# Reviewing nanobody edits against an HMA domain

Target, an HMA domain-containing protein from Bacteroidota: MNTLKFKSNINCTGCLSKVTPVMNDEKAIQQWDVNLEHDDRTLTVETNDLSAEEVQKIVGKVGFKAQLIED

Starting nanobody: QVQLQESGGGLVQAGDSLRLSCAASGRTSSIEDMGWFRQAPGKEREFVAGIDWYGGSTHYADFVKGRFTISRDNVKNTVYLQMNSLKPEDTAVYYCAALATEYRGGFRRWEIYWGQGTQVTVSS

Predicted starting complex, target first:
């Protein structure tokens, strides 16, 4: 299980209504959240199988961007 | 859980109007946003319109171009989509969607709930 964290532009509930279906339909994502209360709009993804690029592609399908936070 | 019931679909001619309704029931206090998606045959489901449940801000897909208006009645837990100047390209199954939060083990989880869909067919 890997935890990937991204700075994102997912900044509102309308944005989340677009993102939630694609994230919840992805079987390789075990858990995810967007912290709308943080300035970075941190997207957190727990996955066994997805790379950061694959997560970025998923949110990109619905018009959003994510920048990996390396730690 | 949130349950959604759409109504108001049908067959109309180009240029006509329809009004869709979607009533939410169940754990409605968890709703953060409600809206509409649509899916035409052979295409992916696409966003149409949404409304921030508490703040009332509306959001529309670019193809709407002012033809559709979303509104809400928070007392009835119902959202409406007024569709004007309908085009054959608007033909699709229209799905009501509710964005909600749930908590599991102290962690927030985003959920989306779908209605069964209502067919809108626009003939030329």
């Amino acid at each position: 299980m890997n935890t990937l964290k991204f700075k994102s532009n997912i900044n509102c509930t309308g944005c989340l209504s677009k993102v939630t279906p694609v994230m919840n339909d992805e079987k390789a994502i075990q858990q995810w959240d967007v912290n709308l209360e943080h300035d970075d709009r941190t997207l957190t993804v727990e996955t066994n199988d997805l790379s950061a690029e694959e997560v970025q592609k998923i949110v990109g399908k619905v018009g959003f961007k994510a920048q990996l936070i390396e730690d | 859980q949130v349950q959604l019931q759409e109504s108001g679909g049908g067959l109309v001619q180009a240029g006509d109007s329809l009004r869709l309704s979607c009533a939410a029931s169940g754990r409605t206090s968890s709703i953060e946003d409600m809206g509409w998606f649509r899916q035409a045959p052979g295409k992916e489901r696409e966003f149409v319109a949404g409304i921030d449940w508490y703040g009332g801000s509306t959001h529309y897909a670019d193809f709407v171009k002012g033809r559709f208006t979303i509104s809400r009645d928070n007392v009835k837990n119902t959202v409406y989509l007024q569709m004007n100047s309908l085009k054959p390209e608007d033909t699709a199954v229209y799905y009501c969607a509710a964005l909600a939060t749930e908590y599991r083990g102290g962690f927030r989880r985003w959920e989306i709930y779908w209605g069964q869909g209502t067919q809108v067919t626009v003939s030329s």

## The site and the starting interface

HMA domains are small folds best known for binding metal ions, often through a pair of cysteines like the target's C12 and C15. The site studied here starts beside that motif. It runs along the target helix from T13 to N24, then crosses to the neighboring strand at Q31, W32, D33 and V34, with L36 in a loop nearby and E46 on another strand. Nanobody residues are numbered sequentially along the chain shown.

Every structure and every verdict below was computed, and nothing here was measured at the bench.

In the starting model, the third binding loop (CDR3) supplied most of the contact. Binder L99 lay against target T13, L16, S17 and T20. Binder W110 covered target L16, W32 and L36, and binder I112 sat on T20 and P21. Binder R108 formed salt bridges with target D33 and E37. From the first loop, binder D33 hydrogen-bonded to target T13, while H59 in the second loop touched G14. Framework residues F47 and W114 reached target K18 and P21. Both chains have a D33, so each mention says whose it is.

## D33A, G55S, T101A and R104G

The first candidate carried four edits. Binder D33 hydrogen-bonded to target T13 and lay against it; G55, T101 and R104 were away from the target.

The candidate was computed to be about as favorable as the starting design, which remained the best design so far. A33 still touched T13 but lost the hydrogen bond. Binder F37 gained contact with target S17 and H59 with C12, while L99 lost S17 and W110 lost L36. These small exchanges may have roughly balanced.

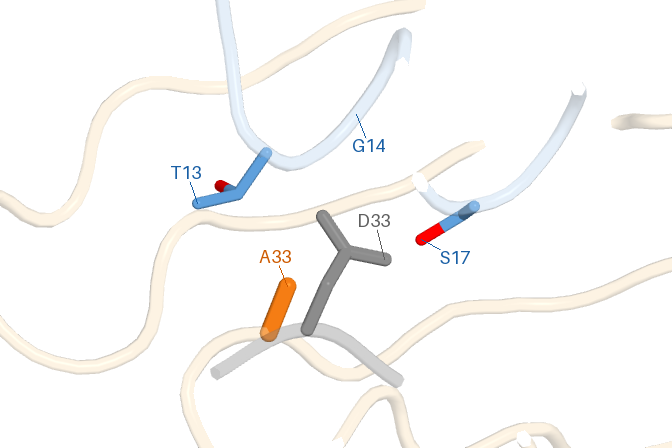
Close-up of D33A near target T13, G14 and S17, with the old side chain in gray, the new one in orange and the target's residues in blue. Here and below, any dashes link polar atoms that lie close in one sampled model; only those that persist from model to model count as bonds in the text.

## D33A, H59F, L99I and E111G

This candidate paired D33A with three other edits. In the best design so far, H59 touched target G14, L99 lay along T13, L16, S17 and T20, and E111 only grazed T20 and N24.

It was a poorer predicted binder, so none of its edits were kept. I99 no longer reached T20, F59 touched C12 instead of G14, and G111 still made only light contact. Elsewhere, R108 lost its salt bridge with target E37 and W114 lost P21, though F37 gained S17 and F47 gained G14. The lost contacts may have outweighed the gains, but the four edits cannot be separated.

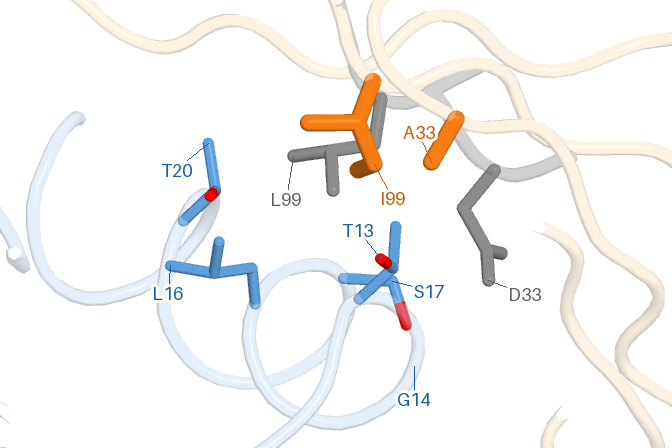
Close-up of L99I and D33A with target T13, G14, L16, S17 and T20.

## E32D and D52N

Both edits were small: E32D shortened an acid, and D52N replaced an acid with its neutral amide. Each original side chain made only slight contact with target T13.

The candidate was computed to be far less favorable, and the best design so far stood unchanged. The modelled complex was too uncertain to show new contacts. Such light starting contacts do not explain so large a drop, nor do they show which edit mattered more.

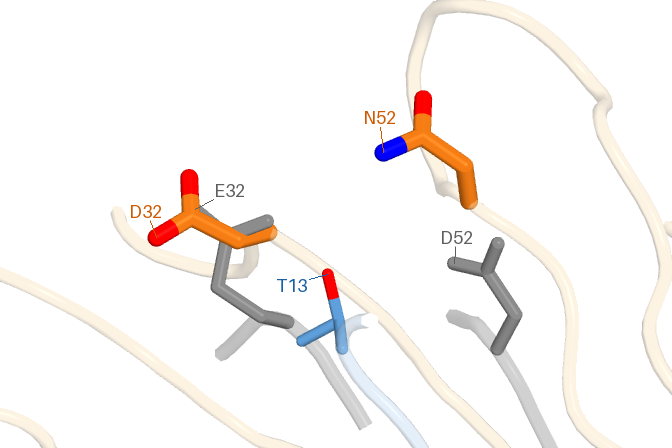
Close-up of E32D and D52N beside target T13.

## W110V and I112L

Here two neighboring CDR3 side chains changed. W110 covered target L16, W32 and L36, hydrogen-bonded to D33, and used its backbone to hydrogen-bond to N24. I112 lay against T20 and P21.

This was a much poorer predicted binder, and the best design so far was retained. No reliable placement emerged for the new side chains. Valine is smaller than tryptophan, has no aromatic ring and cannot make a side-chain hydrogen bond to target D33, which probably contributed. The share due to I112L is unknown.

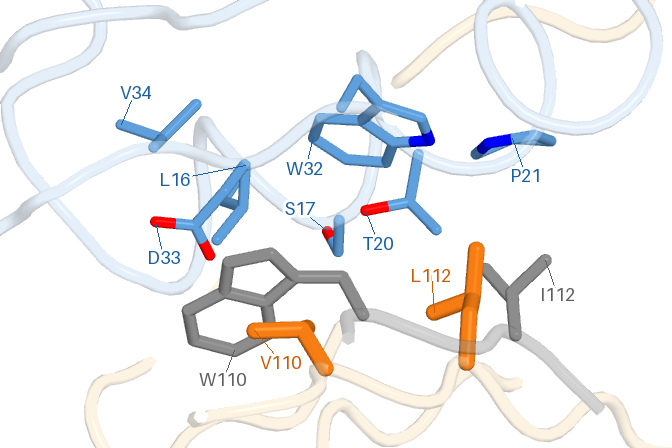
Close-up of W110V and I112L with target L16, S17, T20, P21, W32, D33 and V34.

## E32M and E111A

Two acids at the edge of the contact became nonpolar. E32 lightly touched target T13, and E111 did the same to T20 and N24.

The prediction was essentially level with the best design so far, which was not replaced. M32 and A111 kept the same light contacts. Neither original acid made a salt bridge to the target, so losing their charges may have cost little.

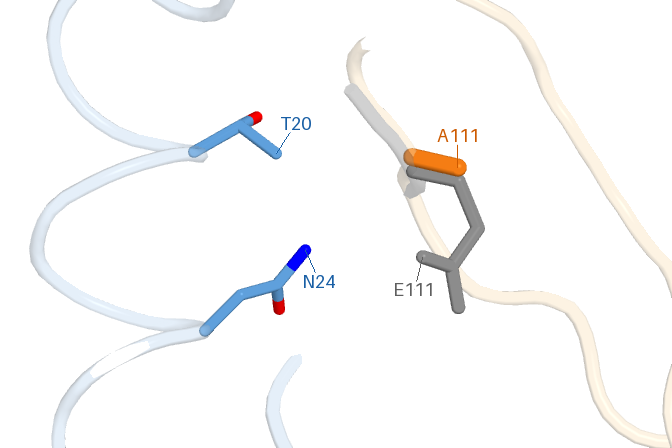
Close-up of E111A near target T20 and N24.

## E32Q and I112M

E32Q replaced the acid lightly touching target T13 with a neutral amide. I112M exchanged a branched side chain on T20 and P21 for a longer, flexible one.

The candidate was a better predicted binder and became the best design so far, carrying Q32 and M112 forward. Q32 touched T13 as lightly as E32 had. M112 kept T20 and P21 and added S17, while W110 lost L36. Methionine's extra length may have helped it span more of the helix, although the two edits were not tested separately.

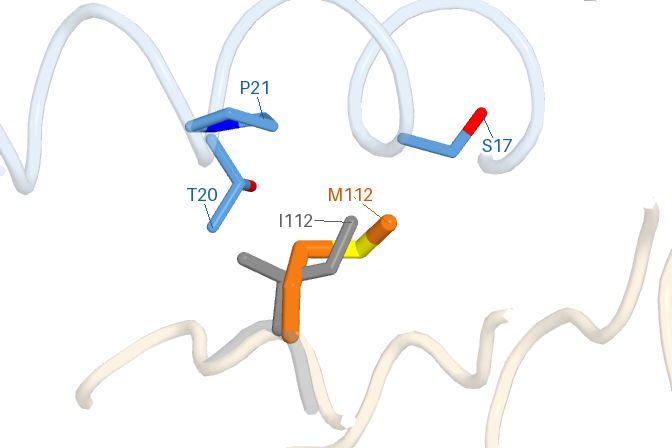
Close-up of I112M with target S17, T20 and P21.

## L99Y and R108A

L99 lay against target T13, L16, S17 and T20. R108 formed salt bridges with D33 and E37, lay against D33, and hydrogen-bonded through its side chain to the backbone of V34.

With both replaced, the candidate was computed to be strongly unfavorable, and the best design so far carried on unaltered. Its binding pose could not be trusted enough to read new contacts. Alanine has no charge to pair with the target's acids, a likely part of the loss; L99Y may have added to it.

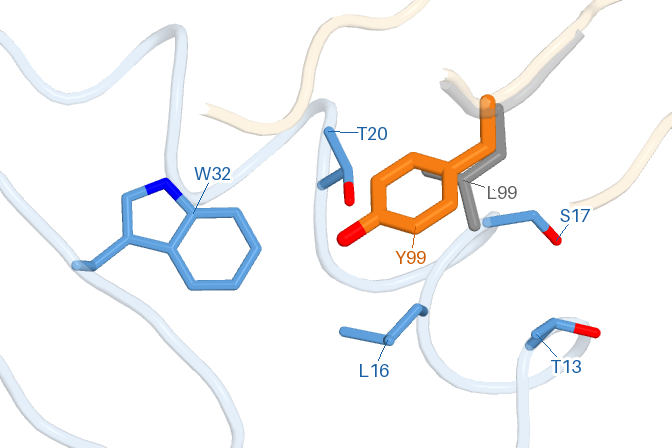
Close-up of L99Y, laid onto the earlier design's pose, with target T13, L16, S17, T20 and W32.

## Q32L, D33T, D52Y and W110L

This candidate changed all three binding loops. Q32 and D52 grazed target T13. Binder D33 hydrogen-bonded to T13 and to the backbone of G14. W110 covered L16 and W32, hydrogen-bonded to target D33, and used its backbone to reach N24.

It was a far poorer predicted binder, and all four edits were dropped. The model gave no dependable arrangement of the replacements. Leucine is nonpolar and lacks tryptophan's aromatic ring, so it could not restore the side-chain hydrogen bond to target D33. That may be one cause among several.

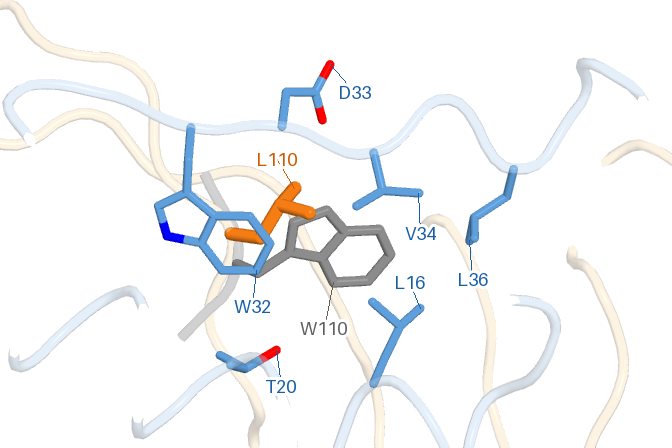
Close-up of W110L with target L16, T20, W32, D33, V34 and L36.

## D33S and M112N

D33S replaced the acid bonded to target T13 and the backbone of G14 with a small, neutral side chain. M112N put a polar amide where methionine lay against S17, T20 and P21.

The computed result was heavily unfavorable, leaving the best design so far in place. S33 made only slight contact with T13 and S17. N112 lost S17 but kept T20 and P21 and gained a hydrogen bond to N24. Binder D52 also gained hydrogen bonds to T13 and the backbone of G14. Asparagine's polarity may have suited this contact less well than methionine, despite the new bonds, but D33S changed at the same time.

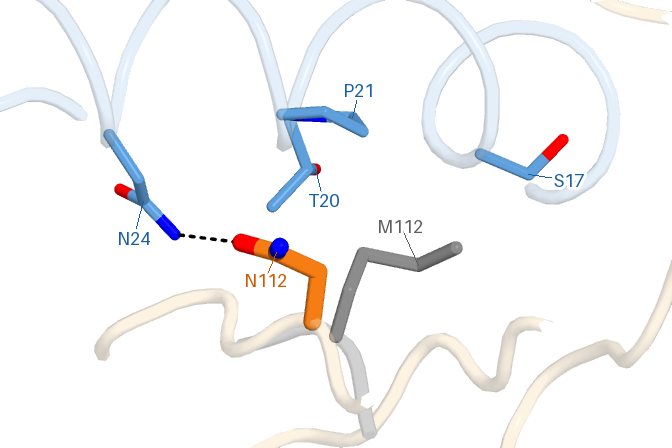
Close-up of M112N with target S17, T20, P21 and N24.

## D33S and D52S

Both acids near target T13 became serine. Binder D33 hydrogen-bonded to T13 and the backbone of G14, while D52 touched T13 lightly.

This candidate was a poorer predicted binder and did not displace the best design so far. S33 kept a hydrogen bond to T13, but S52 had no lasting contact. H59 lost G14 and L99 lost S17, while F37 gained S17. Two shorter side chains may have left the binder less well supported here; the edits' separate effects remain unresolved.

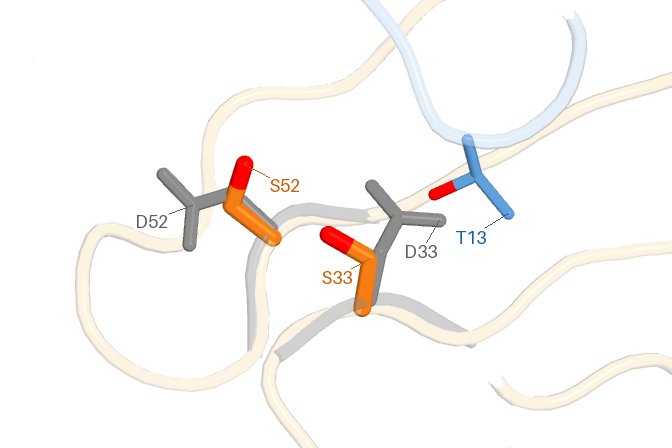
Close-up of D33S and D52S near target T13, with the old binder laid onto the new pose.

## D33L and F107K

D33L exchanged the acid bonded to target T13 and the backbone of G14 for a nonpolar side chain. F107K introduced a positive charge where phenylalanine only skimmed Q31.

The candidate was computed to be more favorable and became the best design so far, with L33 and K107 retained. L33 lay against T13 without the old hydrogen bonds, while D52 gained one to T13. K107 settled on Q31 and formed a salt bridge with target E46, and W110 gained contact with target D33. The attraction between K107 and E46 is a plausible source of the gain, but D33L may have shared in it.

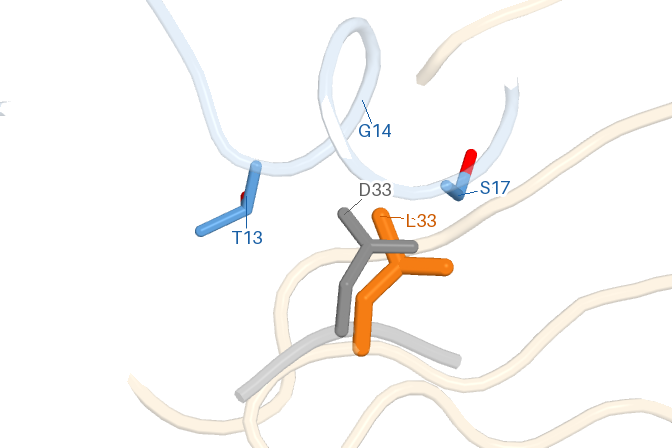
Close-up of D33L with target T13, G14 and S17.

## G55S, T101L, R104E and R109K

Of these four positions, only R109 met the target, lightly touching Q30 and Q31. G55, T101 and R104 stood clear of it.

The combined candidate was a better predicted binder, so all four edits entered the best design so far. None of the new side chains made a lasting target contact. H59 gained C12 and M112 gained S17, while W110 lost its contact with target D33. These modest shifts do not clearly explain the improvement or single out an edit.

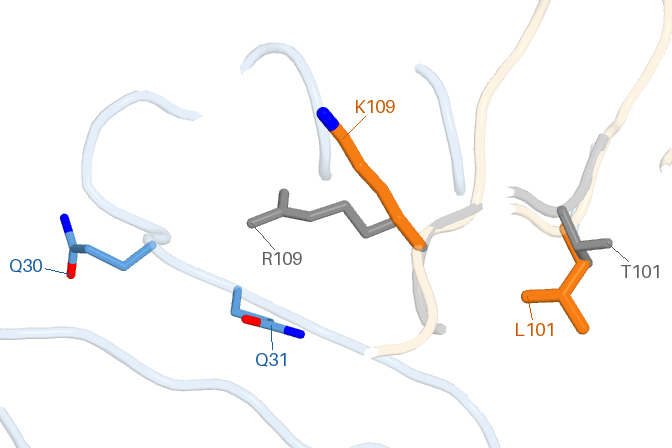
Close-up of R109K and T101L, with target Q30 and Q31.

## L33R and D52Q

L33 lay against target T13, and D52 hydrogen-bonded to the same residue. The edits brought in a long, positively charged side chain and a neutral amide.

The candidate was computed to be far less favorable, so L33 and D52 stayed in the best design so far. Its interface was too poorly defined to assign new contacts. Arginine's size and charge may have been a poor match for the place leucine occupied, but D52Q could also have contributed.

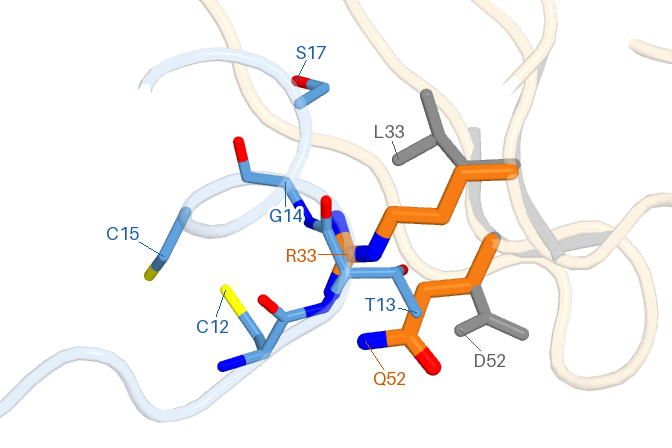
Close-up of L33R and D52Q, laid onto the earlier design's pose, with target C12, T13, G14, C15 and S17.

## Y54S and A100T

Neither Y54, in the second loop, nor A100, in CDR3, had a lasting contact with the target. Y54S removed an aromatic ring, while A100T added a small polar side chain.

This was a better predicted binder, and S54 and T100 joined the best design so far. Both new residues remained away from the target. The contacts therefore offer no explanation, and the benefit cannot be divided between them.

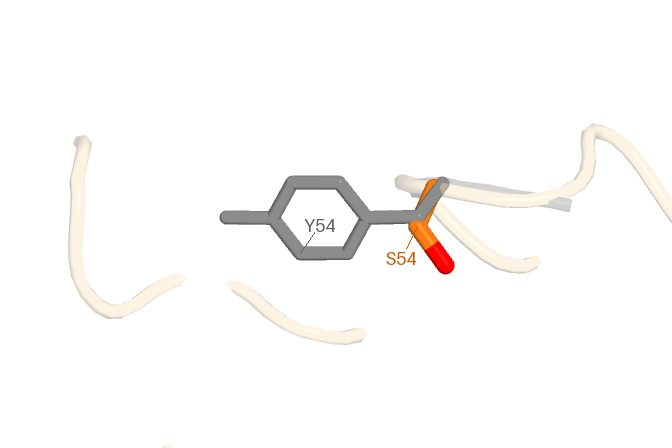
Close-up of Y54S, where no target residue is near enough to be drawn.

## H59N and M112T

H59 touched target C12 and G14, while M112 lay against S17, T20 and P21. Both replacements were smaller and polar.

The candidate came out about even with the best design so far, which kept H59 and M112. N59 held G14 and gained a hydrogen bond to K18, but lost C12. T112 touched only P21, while L33 gained S17. The new polar contact at 59 may have offset the smaller contact at 112.

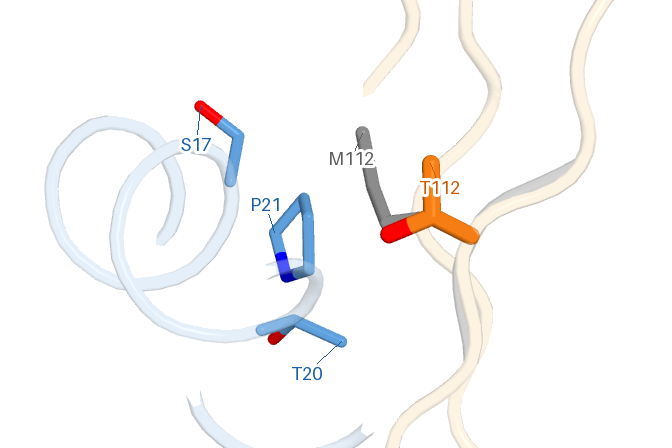
Close-up of M112T with target S17, T20 and P21.

## L33F, D52Y, L99D and K107R

L33 lay against target T13, and D52 hydrogen-bonded to it. L99 touched T13, L16, S17 and T20, while K107 rested on Q31 and paired with E46.

This was a far poorer predicted binder, and the best design so far was left intact. The whole pose shifted. F33 touched T13 and L16, and Y52 reached T13, L36 and E37. D99 kept L16 and hydrogen-bonded to T20, while R107 bonded to the backbone of Q30 instead of pairing with E46. F47, H59 and R108 lost contacts with K18, G14 and target D33, respectively. An acid at 99 may have been less suited than leucine to nonpolar contact, though the other edits cloud that reading.

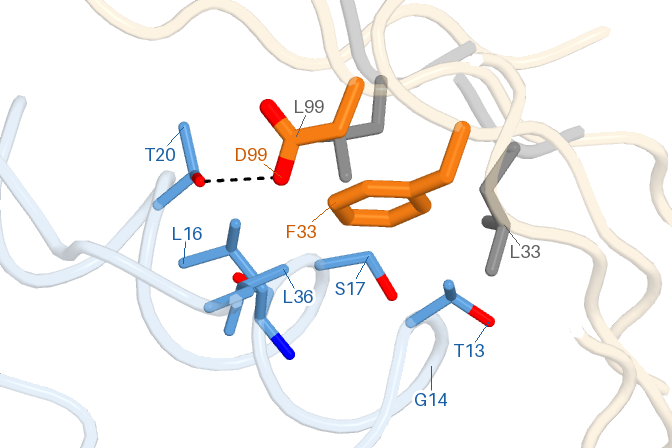
Close-up of L99D and L33F with target T13, G14, L16, S17, T20 and L36.

## D52E, L99Q, K107E and R108Y

D52 hydrogen-bonded to target T13, L99 lay along the helix, and K107 paired with E46. R108 formed a salt bridge with target D33, bonded through its side chain to the backbone of V34, and used its own backbone to bond to Q31.

The candidate was computed to be severely unfavorable, and its edits went no further. No new contacts could be assigned with confidence. K107E and R108Y removed two positive charges facing target acids, a likely contributor that cannot be separated from the other changes.

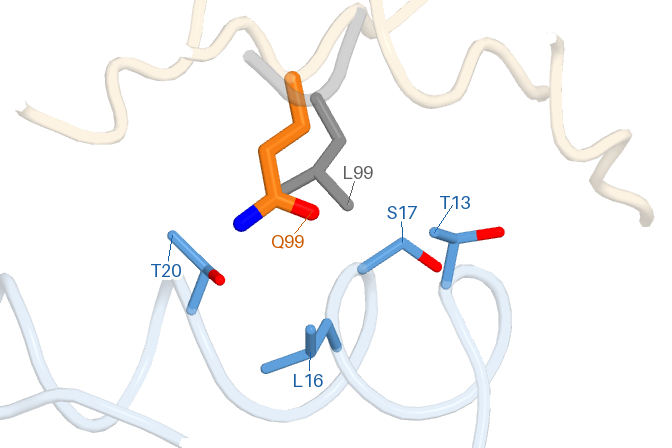
Close-up of L99Q, laid onto the earlier design's pose, with target T13, L16, S17 and T20.

## D52Q, L99M, R108G and E111V

The original D52, L99 and R108 made the contacts just described, while E111 only brushed target T20 and N24. This candidate changed all four.

It was a much poorer predicted binder, so the best design so far was again unchanged. The new interface could not be resolved reliably. Glycine has no side chain with which to replace R108's salt bridge to target D33, which may explain part of the loss. The effect of L99M alone remains unknown.

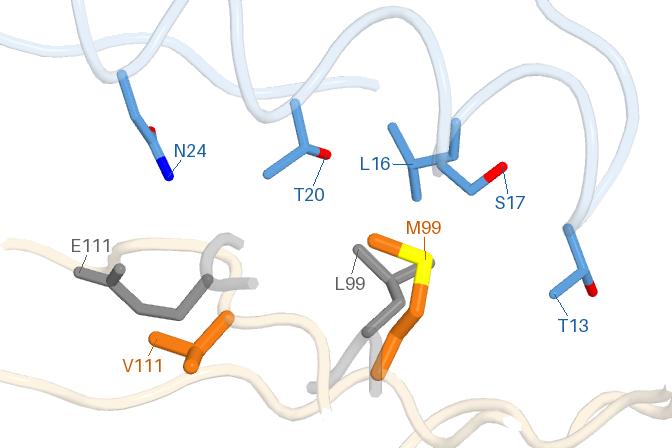
Close-up of L99M and E111V with target T13, L16, S17, T20 and N24.

## The overall best design

The best design overall was the one reached with Y54S and A100T. It also carried E32Q, D33L, G55S, T101L, R104E, F107K, R109K and I112M. It was a far better predicted binder than the starting nanobody, and its modelled interface was confident.

Final nanobody: QVQLQESGGGLVQAGDSLRLSCAASGRTSSIQLMGWFRQAPGKEREFVAGIDWSSGSTHYADFVKGRFTISRDNVKNTVYLQMNSLKPEDTAVYYCAALTLEYEGGKRKWEMYWGQGTQVTVSS

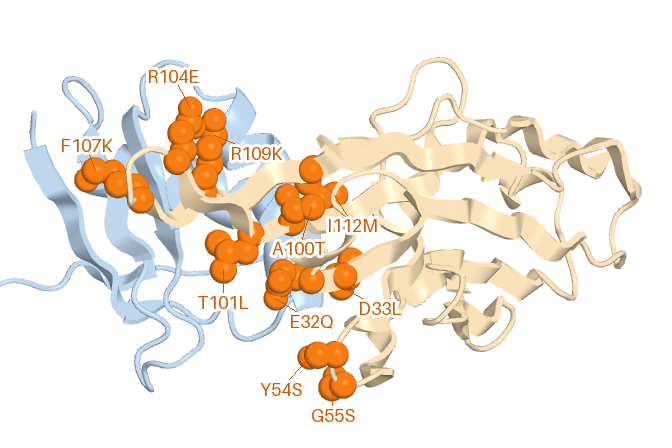
The whole final complex, with the target in pale blue, the binder in pale orange and the side chains that differ from the start as orange spheres.

## What this target wants from a binder

The predictions favor a nonpolar CDR3 surface along the target helix. Binder L99 covered T13, L16, S17 and T20; isoleucine, tyrosine, aspartate, glutamine and methionine there all appeared in poorer candidates, though always with other edits. At 110, the predictions favor tryptophan, which joined nonpolar contact with L16 and W32 to a hydrogen bond with target D33. Valine and leucine both appeared in much poorer candidates. At 112, methionine is a good first choice. Threonine was tolerated alongside H59N, while asparagine and leucine appeared only in much poorer combinations.

Positive charge is favored where CDR3 meets the target's acids. R108 paired with target D33, and no candidate that replaced it held up. K107 paired with E46; changing it to arginine or glutamate coincided with large losses, again in mixed company.

Near T13, the predictions favor leucine at binder position 33 and aspartate at 52. Position 33 is not simply a place for any nonpolar residue, since alanine and phenylalanine brought no improvement in their combinations. Every candidate that changed D52 was poorer, even when glutamate kept the charge, so it is best left alone until tested by itself.

Some positions look more forgiving. Glutamine or methionine at 32, asparagine at 59 and alanine at 111 all appeared in candidates that held level or improved. Edits at 54, 55, 100, 101, 104 and 109 accompanied gains without lasting target contacts of their own, so they are worth keeping as groups but not as rules. Above all, the predictions advise against disturbing L99, R108 and W110 together with their neighbors; single edits there would show how much each one truly carries.